Substitutions in a minibinder against a site-specific DNA methyltransferase

The target is an adenine-specific, site-specific DNA methyltransferase, or possibly one domain of it.

Target sequence: MAEAGKYGIVYADPPWRYDMKRGNGVAEKHYPTMSMEEICALPVADLAAKDSALFLWATFPQLNEAFRVIEAWGFKYKTLAFLWLKQNRKADSWFYGMGFWTRSNAEVCLLATRGRPKRQCAGIHQFVISHIEQHSKKPDEVRDKIVRLMGDQPRVELFARQQTPGWDVWGNEVESTITMQERNK

Starting binder: MTEMEKFEKLAEEKKPRNLKEVEEILDENFPGYEHIGTIPIENGVEVYDEYEDEEVKVEFAGQ

Predicted structure:
Amino acid sequence: MAEAGKYGIVYADPPWRYDMKRGNGVAEKHYPTMSMEEICALPVADLAAKDSALFLWATFPQLNEAFRVIEAWGFKYKTLAFLWLKQNRKADSWFYGMGFWTRSNAEVCLLATRGRPKRQCAGIHQFVISHIEQHSKKPDEVRDKIVRLMGDQPRVELFARQQTPGWDVWGNEVESTITMQERNK
Amino acid sequence: MTEMEKFEKLAEEKKPRNLKEVEEILDENFPGYEHIGTIPIENGVEVYDEYEDEEVKVEFAGQ
């Protein structure tokens, strides 16, 4: 793998598989998703530098799965990096979705580490407040916050939906700048 | 049929009068769909599917 051990920063938004049906088959019409086994099998550990940080998006219903992915990718969970609080598209009021319990809003970007990566800026705030965008797009400002927090170093976005200057990218919705094959026997 | 197309048909049938009635339809038909939510608008509500980027505007009847 030509990119082995290159990245001190790994940023990912996996296409978590949801069981959101009420028995009428609508789930098979949703965005492409991956099983837990497929996500865990990605050779992310091979991309990551000895001292590296993982920034991983998750929703709360999939939080347990996110911790399993962190472990499978060879990282140790540390803390919350960012809490995304969603404003409606057309107003500063909160977007509330139809959760099973409370009306849902927040998404989390978890911080995990490998080795001993060092913080380069102490003043990066945890709250990210922004308007929702189409296709569950994550706020663009988070990439800049990550770079300020960790410093300017090789960085890759997994499951990327756009090219971003300074980032290598991998995903089904972008022209990938790296290759990555599942860890299979 | 998309979730928003399904919701539009339900709203035409049930004619919800306020936000609470819209949410009752959503809770019954789309439980746990965190990506589907409501956005208040003038004289009604917009139901929005964040994944599909689709919406249905519901104007409240009898106003």
């Amino acid at each position: 793998m030509a990119e082995a051990g290159k990245y001190g920063i790994v940023y990912a938004d996996p296409p978590w598989r949801y069981d959101m049906k009420r028995g009428n088959g609508v789930a098979e019409k949703h965005y492409p998703t991956m099983s837990m086994e497929e996500i865990c099998a990605l050779p992310v550990a091979d991309l990551a530098a000895k001292d590296s940080a993982l920034f991983l998006w998750a929703t709360f219903p999939q939080l347990n799965e996110a911790f399993r992915v962190i472990e499978a990718w060879g990282f140790k969970y540390k803390t919350l990096a960012f809490l995304w609080l969603k404003q409606n598209r057309k107003a500063d009021s909160w977007f509330y979705g139809m959760g099973f319990w409370t009306r849902s809003n927040a998404e989390v970007c978890l911080l995990a580490t490998r080795g001993r990566p060092k913080r380069q800026c102490a003043g990066i705030h945890q709250f990210v407040i922004s308007h929702i965008e189409q296709h569950s797009k994550k706020p663009d400002e988070v990439r800049d916050k990550i770079v300020r927090l960790m410093g300017d170093q090789p960085r890759v976005e997994l499951f990327a939906r756009q090219q971003t200057p300074g980032w290598d990218v991998w995903g089904n919705e972008v022209e990938s700048t790296i290759t990555m094959q599942e860890r299979n026997k | 049929m998309t979730e928003m197309e399904k919701f539009e048909k339900l709203a035409e049938e049930k004619k919800p009068r306020n936000l609470k009635e819209v949410e009752e339809i959503l809770d019954e038909n789309f439980p746990g769909y965190e990506h589907i939510g409501t956005i208040p608008i003038e004289n009604g509500v917009e139901v929005y599917d964040e994944y599909e980027d689709e919406e249905v505007k519901v104007e409240f009847a009898g106003q």

All structures and effects on binding described here were computed, and none was measured.

The first step, E52W, was predicted to be tolerated, leaving binding about the same. In its binder loop, E52 had only grazed the target's H30 and H135. The tryptophan lay against target K29 and Y31 and hydrogen-bonded to Y31, but the binder lost the E46 salt bridge to target K90 and the packing of Y51 on target S136. Gains and losses may have cancelled. The starting design remained the template, the best design so far.

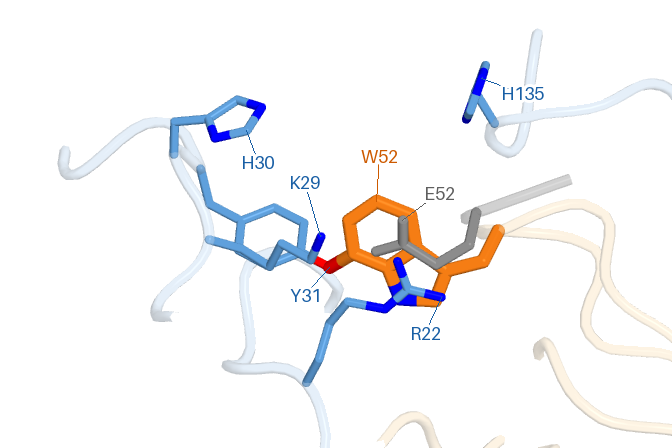
E52W near target K29, H30, Y31 and H135, with the old side chain gray, the new one orange and target residues blue. Dashes in these pictures mark polar contacts in a single prediction; a bond that most other predictions lack is treated as absent in the text.

E28F, in the binder's second helix, was also predicted to be neutral. Neither side chain made lasting contact with the target, so the ring apparently had nothing to bury itself against. It was not kept.

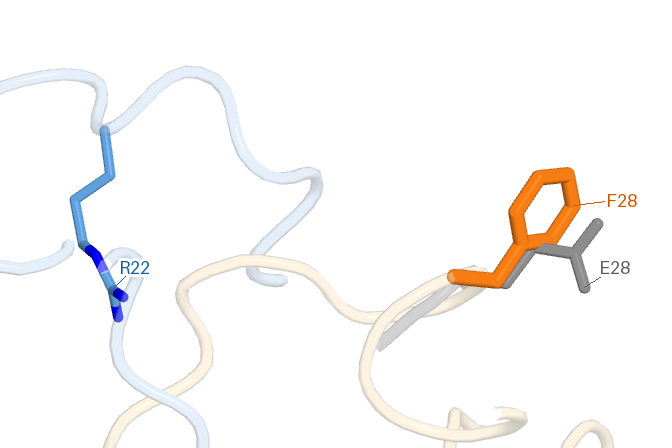
E28F with target R22.

Y33H/E34F/I39E was predicted to impair binding severely. In the template, loop residue Y33 rested on target M20 and made a backbone hydrogen bond with M98, E34 lay against target P61 and S104, and I39, in the first strand, touched target N88. The variant could not be placed reliably on the target, and the damage could not be assigned to any one substitution.

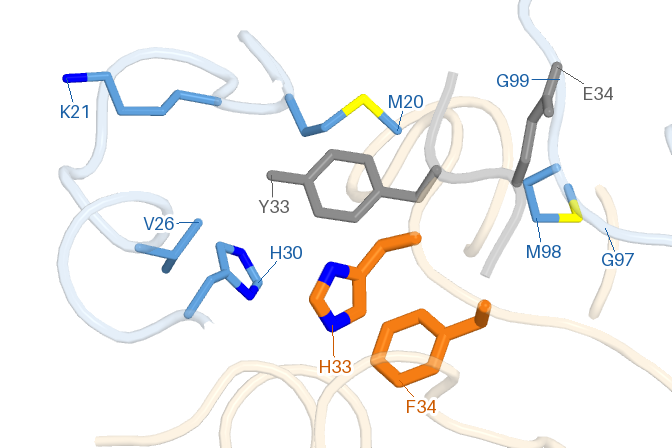
E34F and Y33H, overlaid on the template's pose, near target M20, K21 and G97 to G99.

E3Q/E52I/D53N was a poorer predicted binder. E3, in the first helix, had touched target V26, E52 had been peripheral, and D53, in the third strand, had formed a salt bridge with target R89 while resting on Q134. Neutralizing D53 may have cost that attraction, but with three substitutions and an uncertain binding mode, this was only a guess.

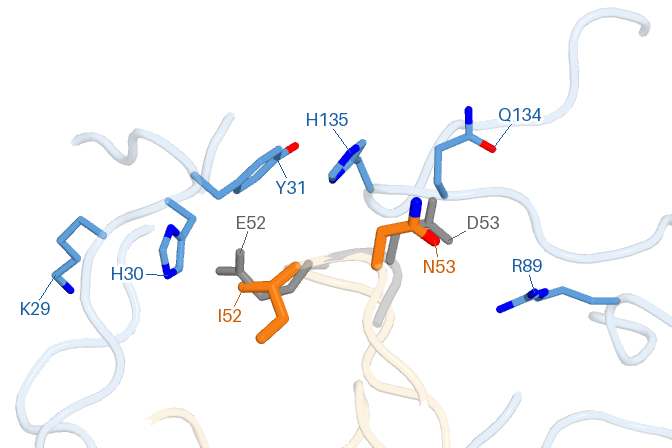
D53N and E52I near target Y31, R89, Q134 and H135.

Y48F, in the second strand, was predicted to weaken binding. The tyrosine had packed against target R89 and I132, and the variant had no dependable pose. Since only the hydroxyl was removed, that group seemed to matter, although the contacts did not show why. The template was still the starting design.

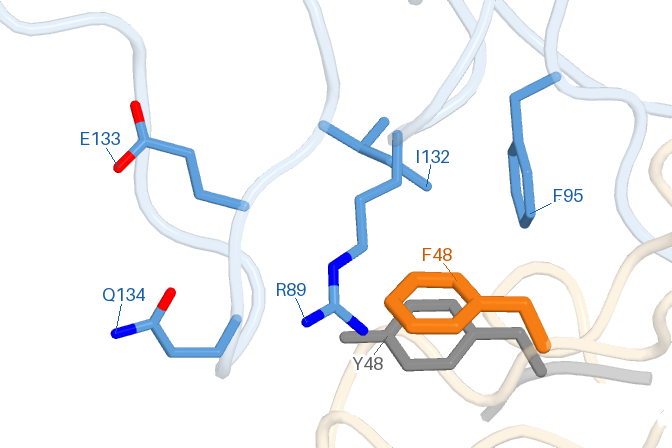
Y48F near target R89, F95 and I132.

Next, N29H/P31L/E50Q was predicted to improve binding. Binder position 29, in the second helix, stayed clear of the target, and the loop leucine at 31 sat on target F100 as the proline had. E50, in another loop, had formed a salt bridge with target K86 but also lay near the like-charged E107. Glutamine gave up both interactions, added packing on target I132, and kept the packing on S136 and the backbone hydrogen bond with H135. Elsewhere, binder E23 lost its salt bridge to target R103.

A neutral amide may have suited this site of mixed charge, and leucine may have covered F100 better, but neither substitution was isolated. All three entered the template.

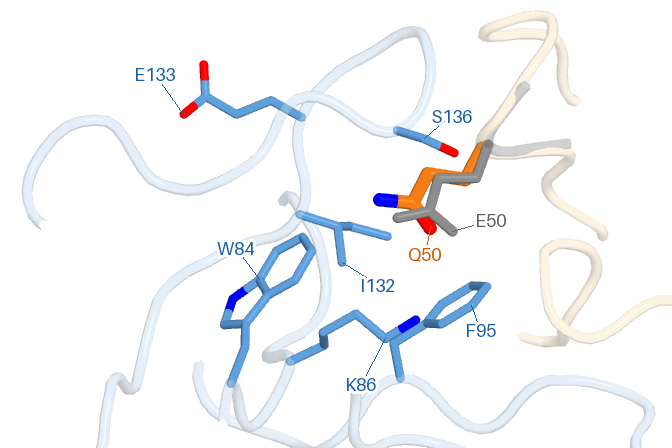
E50Q near target K86, I132, E133 and S136.

L31F was predicted to be damaging. Phenylalanine still packed on target F100, but other contacts shifted. The binder regained the E23 salt bridge and added hydrogen bonds to target G99 and S104, while losing the E46 salt bridge to K90 and a hydrogen bond from Y33 to the backbone of target M20. The larger ring may have nudged the binder into a less favorable position.

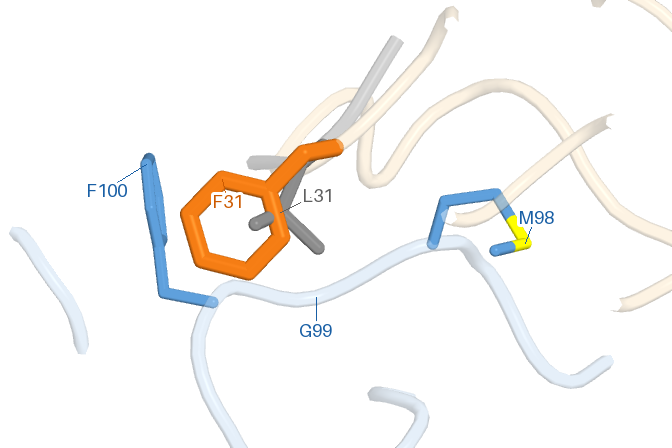
L31F beside target M98, G99 and F100.

E34S was predicted to weaken binding as well. Serine hydrogen-bonded to target S104 but lost the glutamate's packing against P61 and S104. Filling this space seemed to be worth more than the new polar bond.

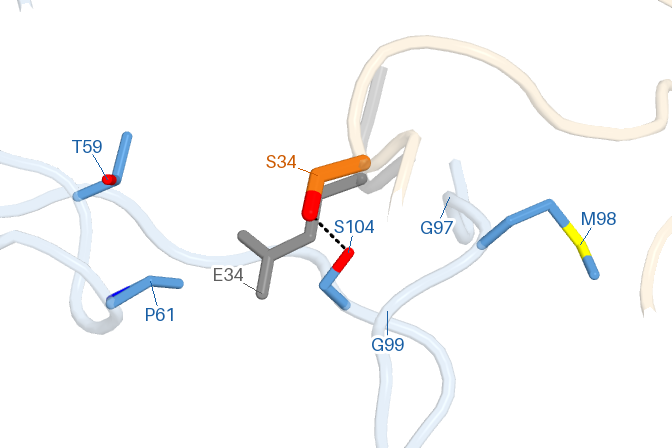
E34S near target T59, P61 and S104.

With L31N, predicted binding was greatly impaired. Asparagine still touched target F100, binder I36 gained packing on M98, and the Y33 hydrogen bond to M20 disappeared. The likely problem was a polar amide against a hydrophobic ring. Taken with L31F, this suggested that the position preferred a nonpolar side chain of moderate size.

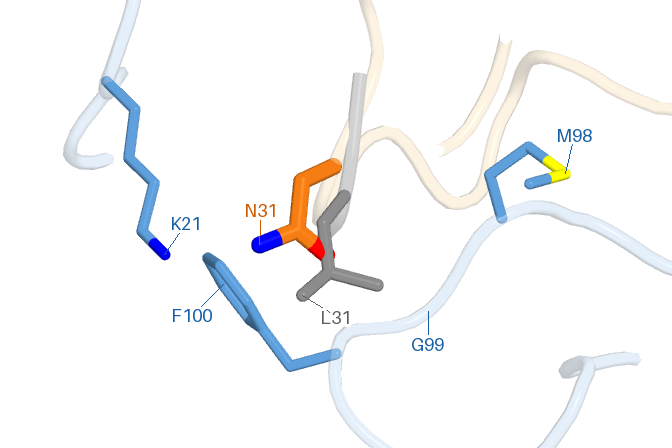
L31N beside target M98, G99 and F100.

D53H gave a poorer predicted binder. In this template the aspartate simply rested on target Q134. Histidine touched both Q134 and R89, but binder Q50 lost its packing on S136 and Y33 again lost its hydrogen bond to M20. A small acid may have fitted better near the positive R89 than a ring did. None of these four substitutions was retained.

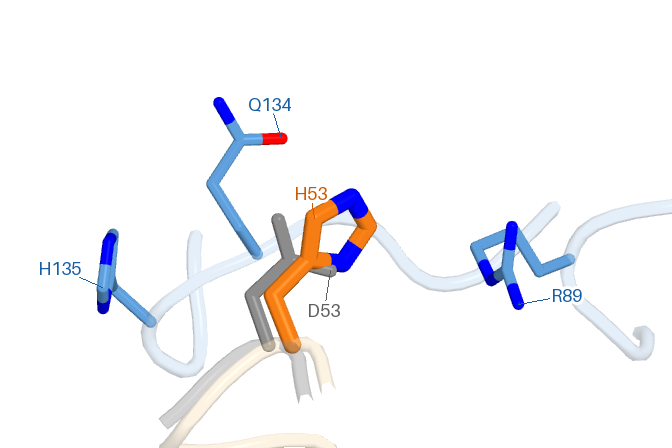
D53H near target R89, Q134 and H135.

I39L was predicted to strengthen binding. Leucine packed on target N88 just as isoleucine had, and binder E55, in the third strand, gained a salt bridge to target K90. Moving the side-chain branch may have let the binder's sheet settle better against this target loop. The Y33 hydrogen bond to M20 was lost here too, so it was apparently dispensable. L39 joined the template.

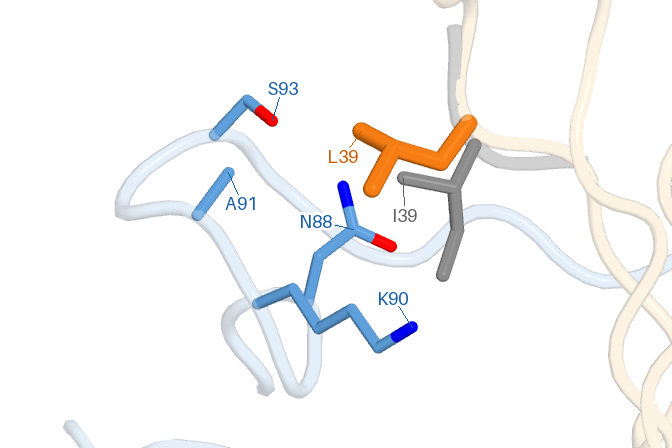
I39L near target N88, K90 and A91.

L39E was predicted to make little difference. Glutamate packed against target N88 and K90 and hydrogen-bonded to the backbone of K90 and A91. Binder D53 gained a salt bridge to R89 as E55 lost its own to K90. The site seemed to accept either a nonpolar side chain or an acid that the loop could hydrogen-bond to, which also made I39E a less likely culprit in the third step. Leucine stayed.

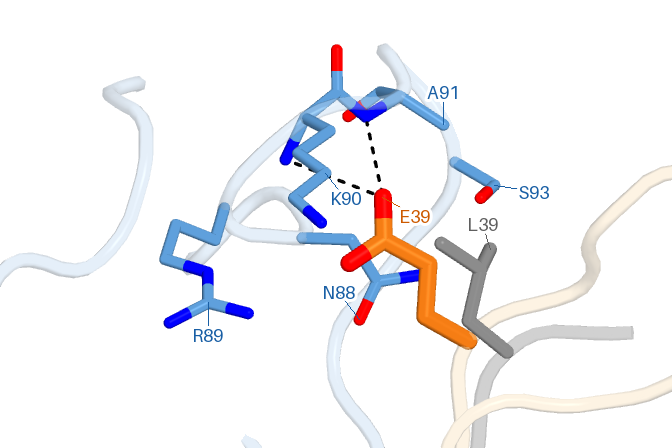
L39E near target N88, R89, K90 and A91.

L26Q/Y33E/E46Y was predicted to be highly damaging. In the template, L26 in the second helix packed on target M98, the backbone of Y33 bonded to the same residue, and E46 in the second strand paired with target K90. Putting polar groups around the methionine and removing a charge partner for the lysine could each have hurt, but no credible pose emerged to tell them apart.

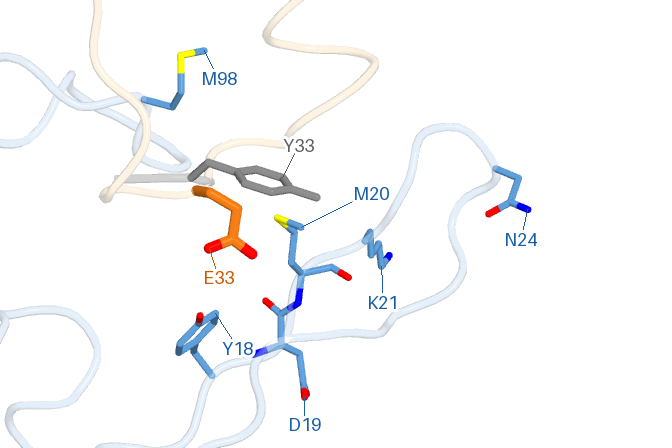
Y33E near target M20, K21 and M98.

L26F/E34G/Y51Q was a much poorer predicted binder. Phenylalanine still packed on target M98, whereas glycine merely brushed the site that E34 had filled. In the binder loop at 51, glutamine kept the hydrogen bonds to target Y18 and H135 but lost the tyrosine's packing on target Y18, Y31 and S136. Lost packing was a plausible cause, consistent with E34S, though each substitution's share was unknown.

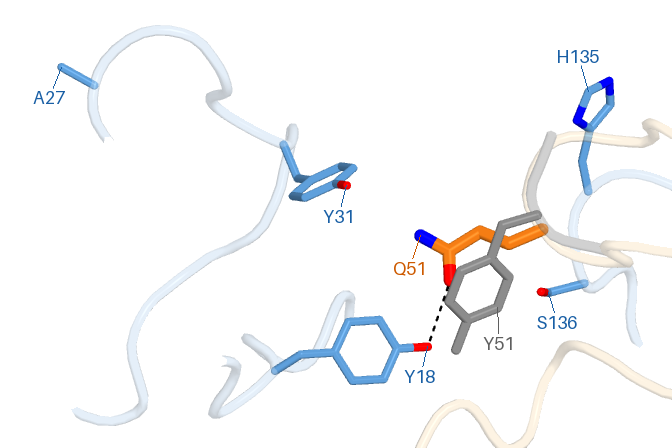
Y51Q near target Y18, Y31, H135 and S136.

D27E/E34M/Y51Q was predicted to impair binding. Lengthening the acid at binder position 27, in the second helix, traded its salt bridge with target R103 for packing on M98. Methionine at 34 kept the contacts with target P61 and S104 and also reached Y18 and T59. Q51 touched target Y31 and kept the backbone hydrogen bond to H135, but no longer engaged Y18. The lost R103 and Y18 interactions may have outweighed the added packing, so methionine itself could not be judged. The template was unchanged.

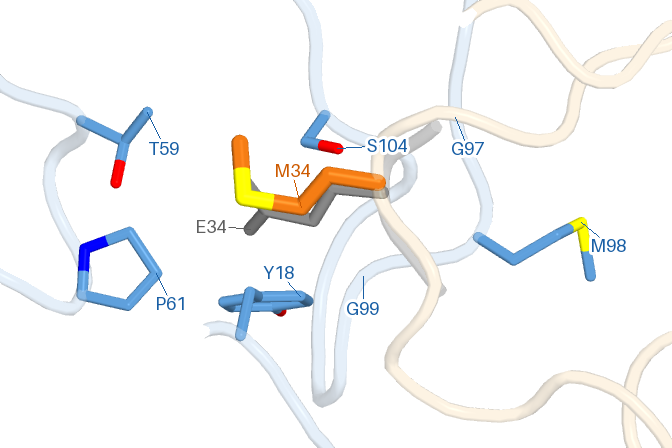
E34M near target Y18, T59, P61 and S104.

Y51R was predicted to be advantageous and was kept. Arginine gave up packing on target Y31 and S136, but preserved the backbone hydrogen bond to H135 and both packed on and hydrogen-bonded to Y18, a combination neither glutamine variant had managed. Its long chain and flat, charged tip may have suited the tyrosine ring, although the contacts alone did not explain the gain.

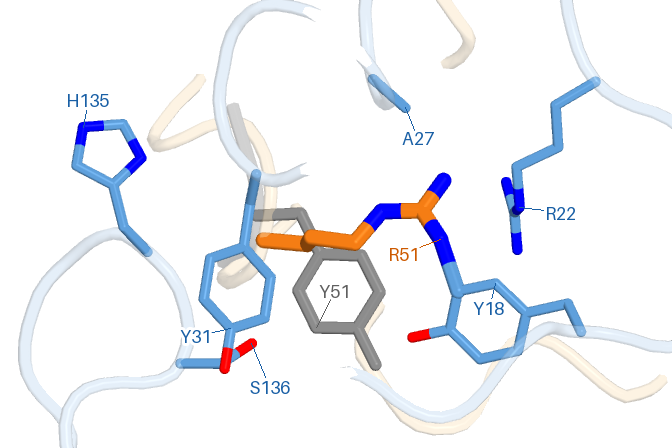
Y51R near target Y18, Y31, H135 and S136.

The best design overall carried N29H/P31L/I39L/E50Q/Y51R. It was a far better predicted binder than the starting design, and its interface was modelled with confidence.

Final binder: MTEMEKFEKLAEEKKPRNLKEVEEILDEHFLGYEHIGTLPIENGVEVYDQREDEEVKVEFAGQ

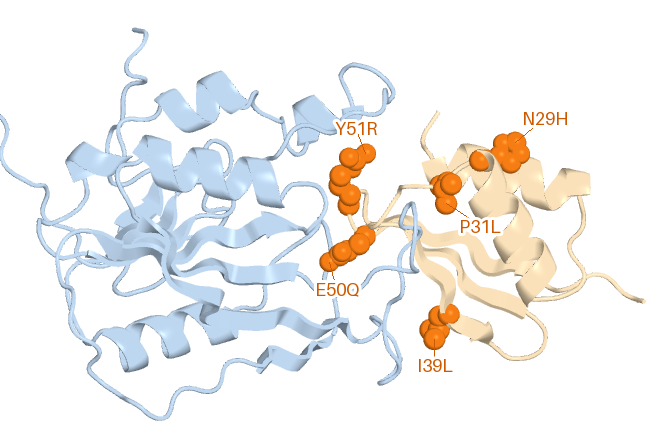
The final complex, with the target pale blue, the binder pale orange and the substituted side chains as orange spheres.

For this target, the predictions favored nonpolar cover for M98 and F100, supplied by binder L26 and L31, with the backbone of binder G32, Y33 and I36 hydrogen-bonding to M98. Binder position 34 did best with glutamate, long enough to pack on target P61 and S104. Along the target's I132 to S136 loop, the favored binder residues were tyrosine at 48, glutamine at 50 (adopted only in combination), aspartate at 53, and arginine at 51, which also engaged target Y18. Leucine or glutamate suited binder position 39 beside target N88, and the acids D27, E46 and E55 paired with the target's basic R103, K90 and R89.

The predictions argued against asparagine or phenylalanine at binder position 31, a short side chain at 34, removing the hydroxyl at 48 and histidine at 53. Aromatic residues at 28 or 52 brought no predicted benefit, and an added contact was not in itself a sign of better predicted binding.